User: The target is a bacterial iron-only hydrogenase system regulator: MDSRVSVISIIIKDEEAAGTVNELLHEFRQYIVGRMGIPYRERKVSIISVVLDAPGDVTSSLSGKLGMIDGVSAKTLTAKM
The starting binder is a nanobody: QVQLQESGGGLVQAGGSLRLSCAASGRTDSINFMAWFRQTPGKEREFVAAILFRSGDTLYADSVKGRLTISRGNAKNTVSLQMNVLKPDDTAVYYCAAATRSGGEFDDYWGQGTQVTVSS

Computed backbone of the complex, before any changes:
């Protein structure tokens, strides 16, 4: 079983990074089951939760690339199978 | 156009249980998954649990694993969150969310939230 379901929680602290985040999610779009975006006005950040169905190396690649973007943090939770 | 209605929140003592429900109505055919999030004042809304509609696969945040269970309800397009062994730290507004995908476009829908308060 190579593919697993995961959630990546993405916090965009710098709104200038949103375009880069969206471009990266577009590159991985074939693995994305859905996403939810929340403007968090109290802290002036954007939060995106993305559900993926992908092999572990694909999920790790996306998570790592997100983490390299200035003003962005990402945390991944993987479903048990 | 999806509408979400939460129910089941309330006050409960630590160690107790609650069962939240969320019903989706409107154009529900494109819902890929439904989820629960929660938020305490001054903090980010955090992921709690999700269930994928076609596969039945579930996902849980580490902080709730083993205590909270998401499942499909008896009615179509309804999900439940069974909350056991509740702790004061579980006190939050709980939001139901639905994620849709149609023609490559993603949309998300949210309920108004239901308060859960866990007293010691």
């Amino acid at each position: 079983m190579d593919s697993r379901v995961s959630v990546i929680s993405i916090i965009i602290k710098d709104e200038e990074a949103a375009g880069t985040v969206n471009e990266l999610l577009h590159e991985f779009r074939q693995y994305i089951v859905g996403r939810m975006g929340i403007p968090y006005r109290e802290r002036k950040v954007s939060i995106i939760s993305v559900v993926l169905d992908a092999p572990g190396d694909v999920t790790s690649s996306l998570s790592g690339k997100l983490g390299m973007i200035d003003g962005v943090s990402a945390k991944t939770l993987t479903a048990k199978m | 156009q999806v509408q979400l209605q939460e129910s089941g929140g309330g006050l409960v003592q630590a160690g107790g249980s609650l069962r939240l429900s969320c019903a989706a109505s409107g154009r529900t055919d494109s819902i890929n998954f439904m989820a629960w999030f929660r938020q305490t004042p001054g903090k980010e809304r955090e992921f709690v649990a999700a269930i994928l509609f076609r596969s039945g696969d579930t996902l849980y945040a580490d902080s709730v694993k083993g205590r909270l269970t998401i499942s499909r309800g008896n009615a179509k397009n309804t999900v439940s969150l069974q909350m056991n062994v509740l702790k004061p730290d579980d006190t939050a507004v709980y939001y139901c969310a639905a994620a849709t995908r149609s023609g490559g476009e993603f949309d998300d829908y949210w309920g108004q939230g239901t308060q859960v308060t866990v007293s010691s």
Where do they meet?

Expert: Mainly on the target's strands, around V5, V7, V33 to G37, V51 and L77, beside a helix carrying R29 and Q30. Numbering is sequential along each chain, not by an antibody scheme. All structures and binding effects here are computed, not measured.

User: Binder F33 in CDR1 rests on target G34, M36 and V51. Binder D108 in CDR3 touches target M36 and hydrogen-bonds to the G37 backbone. Do F to M at position 33 and D to W at position 108 together make a weaker binder?

Expert: Yes, a weaker one is predicted. The mutant has no reliable pose, and neither substitution can be singled out.

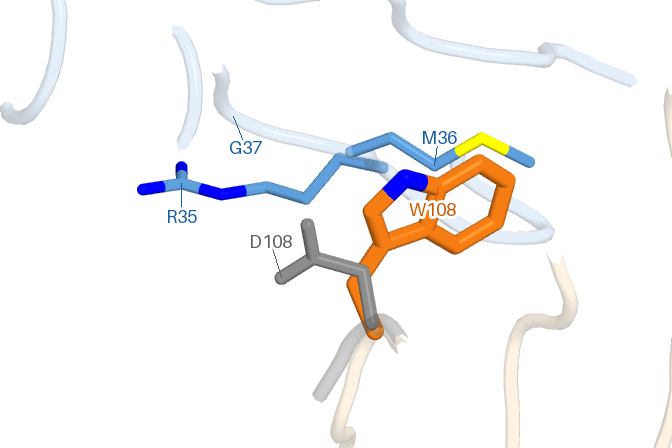
D to W at position 108, overlaid on the earlier pose near R35, M36 and G37, with the old side chain gray, the new orange and target residues blue. In every panel, a dashed line is a polar contact in that particular model; a bond that most other predictions lack is treated as absent in the text.

User: Binder F106 in CDR3 lies against target I32, G34 and R35. Will the target be bound less tightly after F to V at position 106?

Expert: Yes, less tightly, by prediction. Its placement is uncertain, but valine may be too short to cover that stretch.

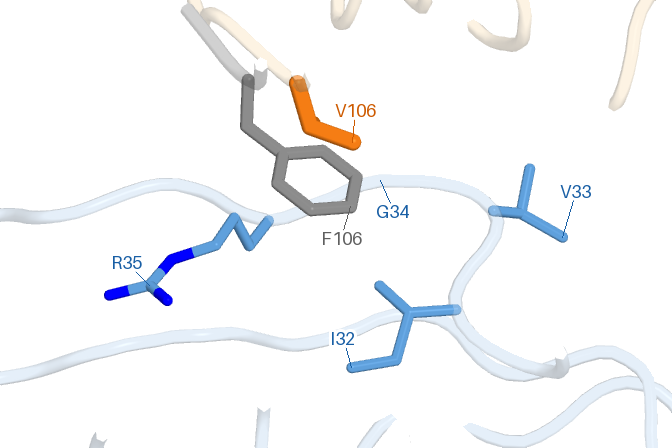
F to V at position 106, with target I32 to R35.

User: Back to binder F33, over target G34, M36 and V51. In the model, does F to D at position 33 tighten or loosen the complex?

Expert: It loosens the modelled complex, and no dependable pose emerges. Burying a charge against this nonpolar patch is probably costly.

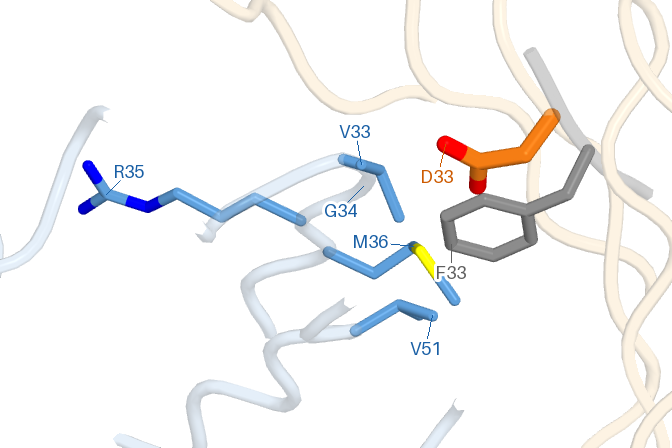
F to D at position 33, with target V33 to M36 and V51.

User: What does F to V at position 33, over the same patch, do to binding?

Expert: It strengthens predicted binding, and this mutant becomes the current lead. The valine touches target V33 and V51, while binder L52, L59 and A99 gain target V33, T78 and G34, respectively. A compact hydrophobic residue may let its neighbors settle closer.

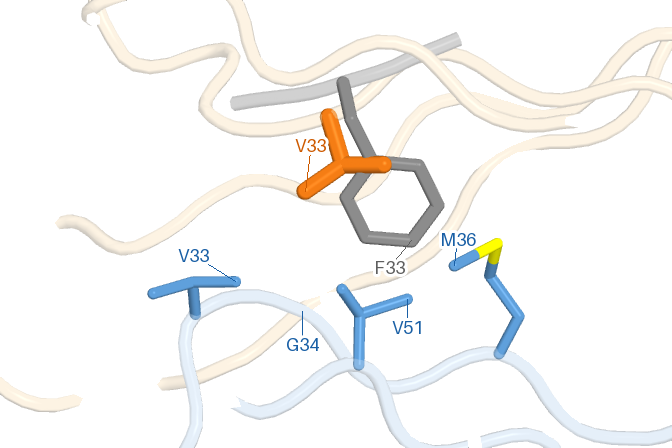
F to V at position 33, with target V33, G34, M36 and V51.

User: Binder R101 in CDR3 now only grazes target R29 and I32. With R to D at position 101, would binding get stronger?

Expert: No, it is predicted to weaken instead. The aspartate finds no stable contact, although binder R45 and W110 reach target I38. It probably lacks arginine's reach, and it cannot donate side-chain hydrogen bonds to backbone carbonyls.

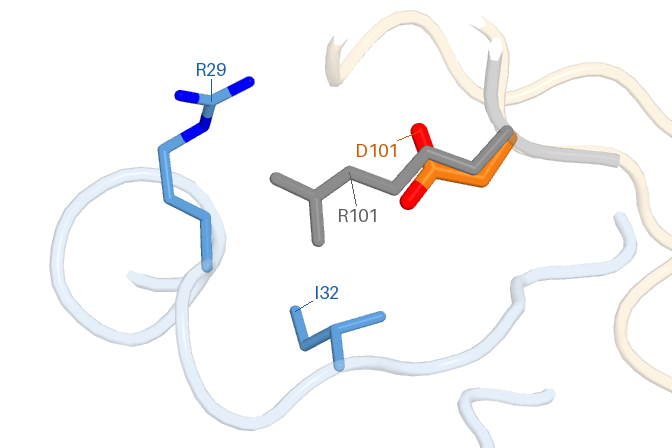
R to D at position 101, with target R29 and I32.

User: Binder D108 still touches target M36 and bonds to the G37 backbone. Does D to Y at position 108 make a weaker binder?

Expert: Yes, far weaker in the prediction, with no trustworthy pose. The ring may crowd the strand while sacrificing the hydrogen bond.

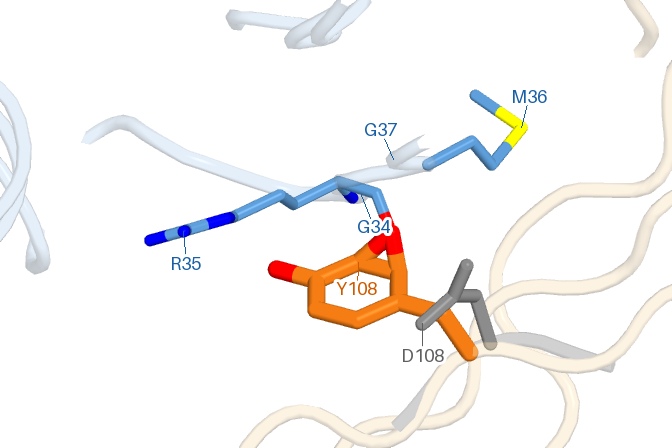
D to Y at position 108, with target G34 to G37.

User: Binder G104 in CDR3 has no lasting target contact. Will the target be bound less tightly after G to Y at position 104?

Expert: No, more tightly, according to the model, so the current lead takes this substitution. The tyrosine lies against target R29 and Q30, probably adding buried surface along the helix where glycine offers no side chain.

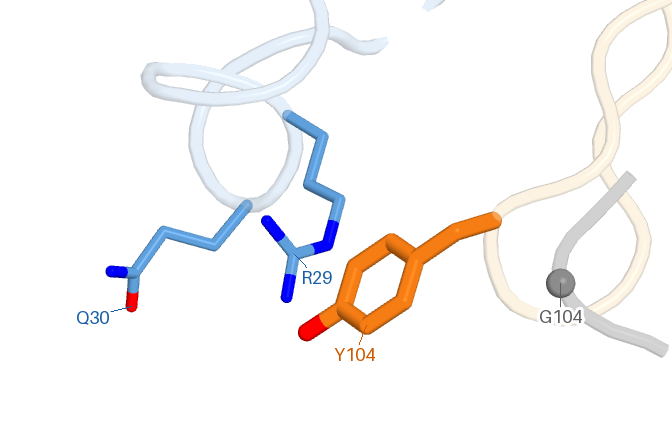
G to Y at position 104, with target R29 and Q30.

User: Take binder Y104, on that helix, and D108, at target M36 and G37. Do Y to G at position 104 and D to S at position 108 tighten or loosen the complex?

Expert: They loosen the computed complex. Glycine gives up the helix, and serine keeps target M36 but loses the G37 bond. Binder R101 gains a bond to the target R29 backbone and F106 touches target G34, apparently without compensating. Removing the tyrosine probably contributes; serine's share is unknown.

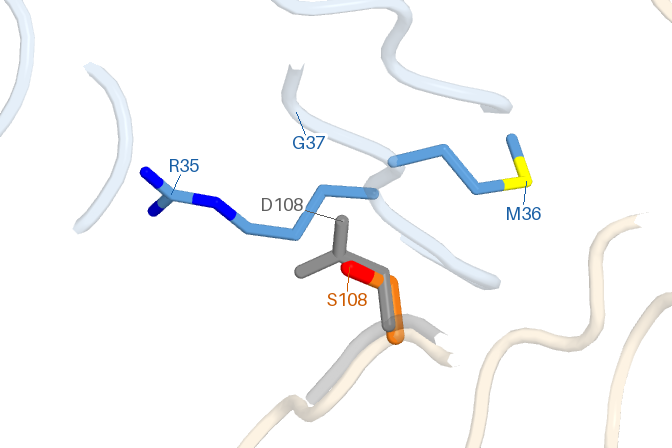
D to S at position 108, with target R35, M36 and G37.

User: Binder N32 in CDR1 touches target V33 and hydrogen-bonds to its backbone, while binder T58 in CDR2 skims target A79. What do N to Y at position 32 and T to S at position 58 do to binding?

Expert: They greatly weaken predicted binding, leaving the pose unresolved. Loss of the asparagine's hydrogen bond is a plausible cause, but neither substitution is isolated.

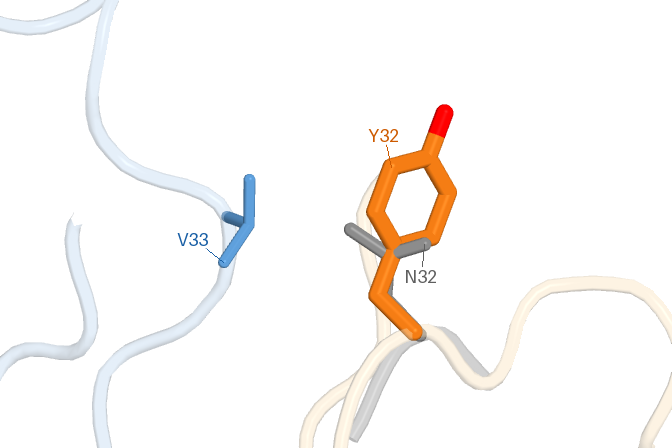
N to Y at position 32, with target V33.

User: Binder F106 currently sits on target I32 and R35. With F to R at position 106, would binding get stronger?

Expert: No, it is expected to weaken sharply. The arginine touches target R35, bringing like charges together, and binder R101 loses its bond to the target I32 backbone. Binder V33 and D57 gain target M36 and M81, respectively, but repulsion and loss of the ring probably outweigh that.

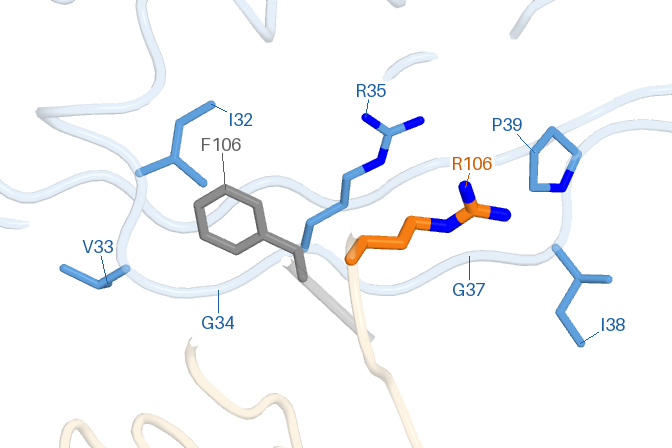
F to R at position 106, with target I32 to R35 and G37 to P39.

User: In CDR2, binder D57 touches target V5, and binder L59 spans target V5 to V7, T78 and A79. Do D to I at position 57 and L to V at position 59 make a weaker binder?

Expert: Not weaker; stronger, in fact, by prediction, and both join the current lead. The isoleucine stays on target V5, the valine meets target V7, L77 and A79, and binder L52 leaves target V33. Branched hydrocarbons plausibly suit this nonpolar surface, though the credit cannot be divided.

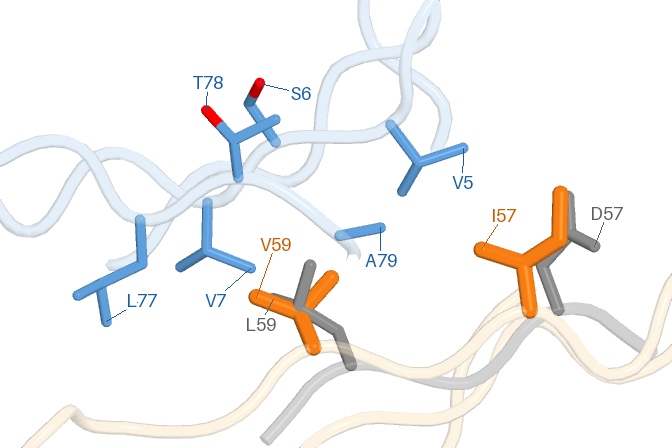
D to I at position 57 and L to V at position 59, with target V5 to V7 and L77 to A79.

User: With binder V59 on target V7, L77 and A79, will the target be bound less tightly after V to H at position 59?

Expert: Yes, much less tightly in the model. Histidine touches target V5 to V7 and A79 but misses L77, and binder W110 loses target I38. Its polar ring probably suits this hydrophobic spot poorly.

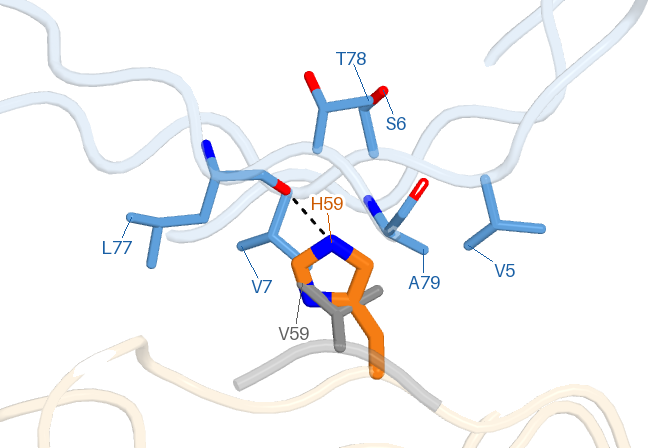
V to H at position 59, with target V5 to V7 and L77 to A79.

User: Binder T58 just brushes target A79 and K80. Does T to I at position 58 tighten or loosen the complex?

Expert: Neither; modelled binding is about the same, and the current lead keeps threonine. Isoleucine only skims target A79, seemingly too peripheral to matter, though binder N32 and L52 gain contact with target V33.

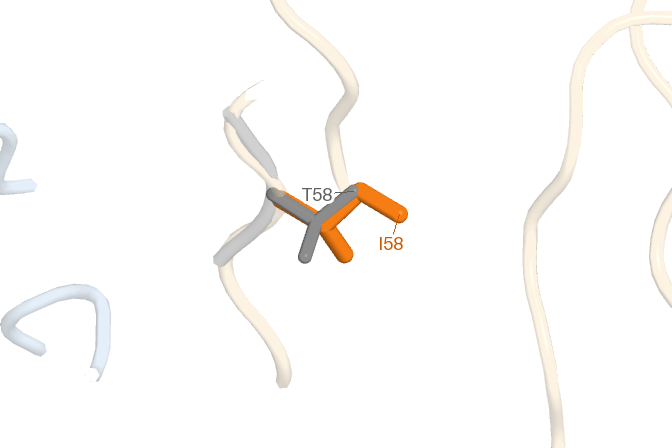
T to I at position 58, with no target residue close enough to be drawn.

User: Binder R101 hydrogen-bonds to the target I32 backbone, and binder Y104 covers target R29 and Q30. What do R to D at position 101 and Y to Q at position 104 do to binding?

Expert: They weaken predicted binding. Aspartate makes no persistent contact, glutamine only grazes target R29, and binder W110 loses target I38. The aspartate is unfavorable alone in an earlier lead, so glutamine's own effect is unclear.

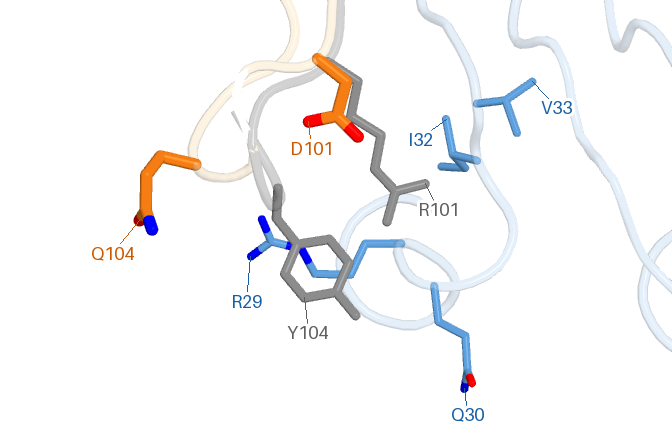
R to D at position 101 and Y to Q at position 104, with target R29, Q30, I32 and V33.

User: Binder I57 rests on target V5. With I to Y at position 57, would binding get stronger?

Expert: No, the model has it weakening, so isoleucine stays. Tyrosine keeps target V5 and adds M81, and binder F106 gains target G34. These contacts do not explain the decline.

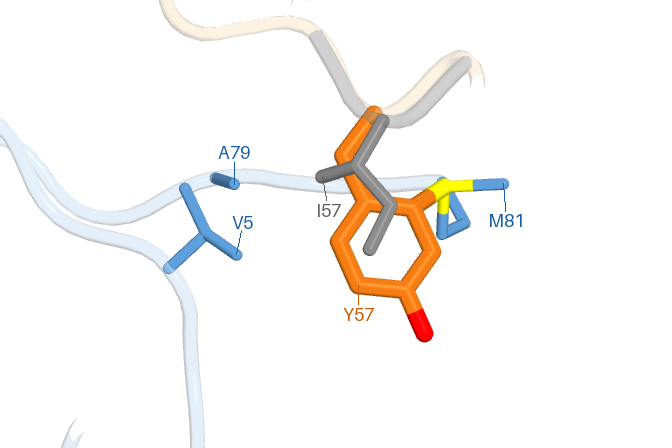
I to Y at position 57, with target V5, A79 and M81.

User: Binder A99 in CDR3 sits against target G34 and M36. Does A to I at position 99 make a weaker binder?

Expert: Yes, a far weaker one is predicted. Isoleucine keeps those partners, and binder L52 and F106 gain contacts around target V33. But binder V33 loses target V51, and binder A35 and A97 lose target M36. The extra bulk probably wedges the surfaces apart.

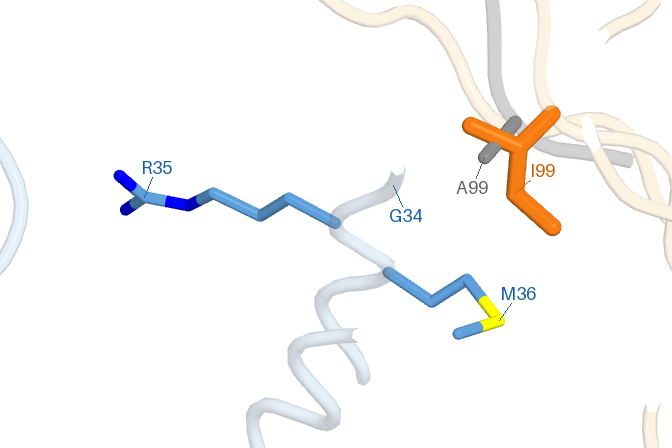
A to I at position 99, with target G34, R35 and M36.

User: Binder V33 touches target V33 and V51, with binder A99 on target G34 and M36. Will the target be bound less tightly after V to L at position 33 and A to V at position 99?

Expert: Yes, less tightly, as computed. Both new residues touch target M36, leucine keeps V51, and binder F106 gains target V33 and G34. However, binder A35, A97 and W110 all lose target M36. This suggests crowding again, though either substitution could be responsible.

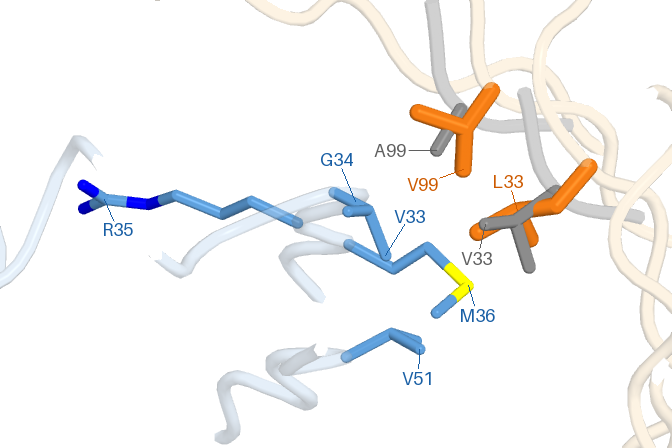
V to L at position 33 and A to V at position 99, with target V33 to M36 and V51.

User: Which design comes out best overall?

Expert: The one with F to V at position 33, D to I at position 57, L to V at position 59 and G to Y at position 104: QVQLQESGGGLVQAGGSLRLSCAASGRTDSINVMAWFRQTPGKEREFVAAILFRSGITVYADSVKGRLTISRGNAKNTVSLQMNVLKPDDTAVYYCAAATRSGYEFDDYWGQGTQVTVSS
Its predicted binding is far better than the starting design's, with moderate confidence in the interface.

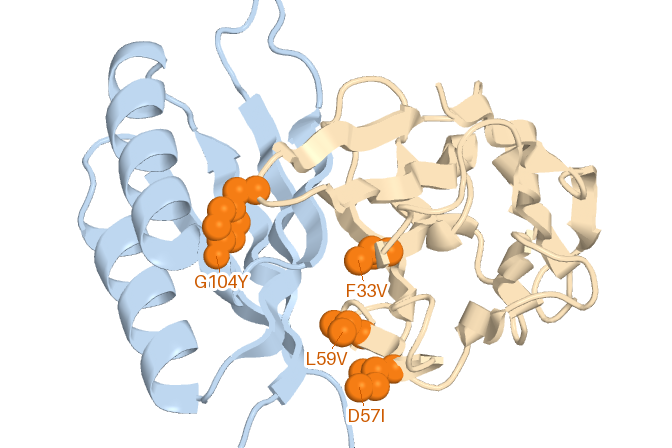
The whole final complex, with the target pale blue, the binder pale orange and side chains that differ from the start as orange spheres.

User: What does this target want from a binder?

Expert: The predictions favor a snug hydrophobic fit around target M36, with small binder residues A35, A97 and A99 beside framework F37 and W110, and a compact valine at binder position 33 against target V51. On target V5, V7, L77 and A79, they favor the aliphatic pair I57 and V59, alongside binder F47 and L52. They also favor aromatic rings in CDR3: F106 on target I32 and R35, and Y104 on target R29 and Q30.

Binder N32, R101 and D108 appear worth keeping for their hydrogen bonds to the backbone of target V33, I32 and G37, respectively. The predictions disfavor extra bulk at binder position 99, aspartate at 33 or 101, tyrosine at 57 or 108, histidine at 59, and either valine or a positive charge at 106, beside target R35.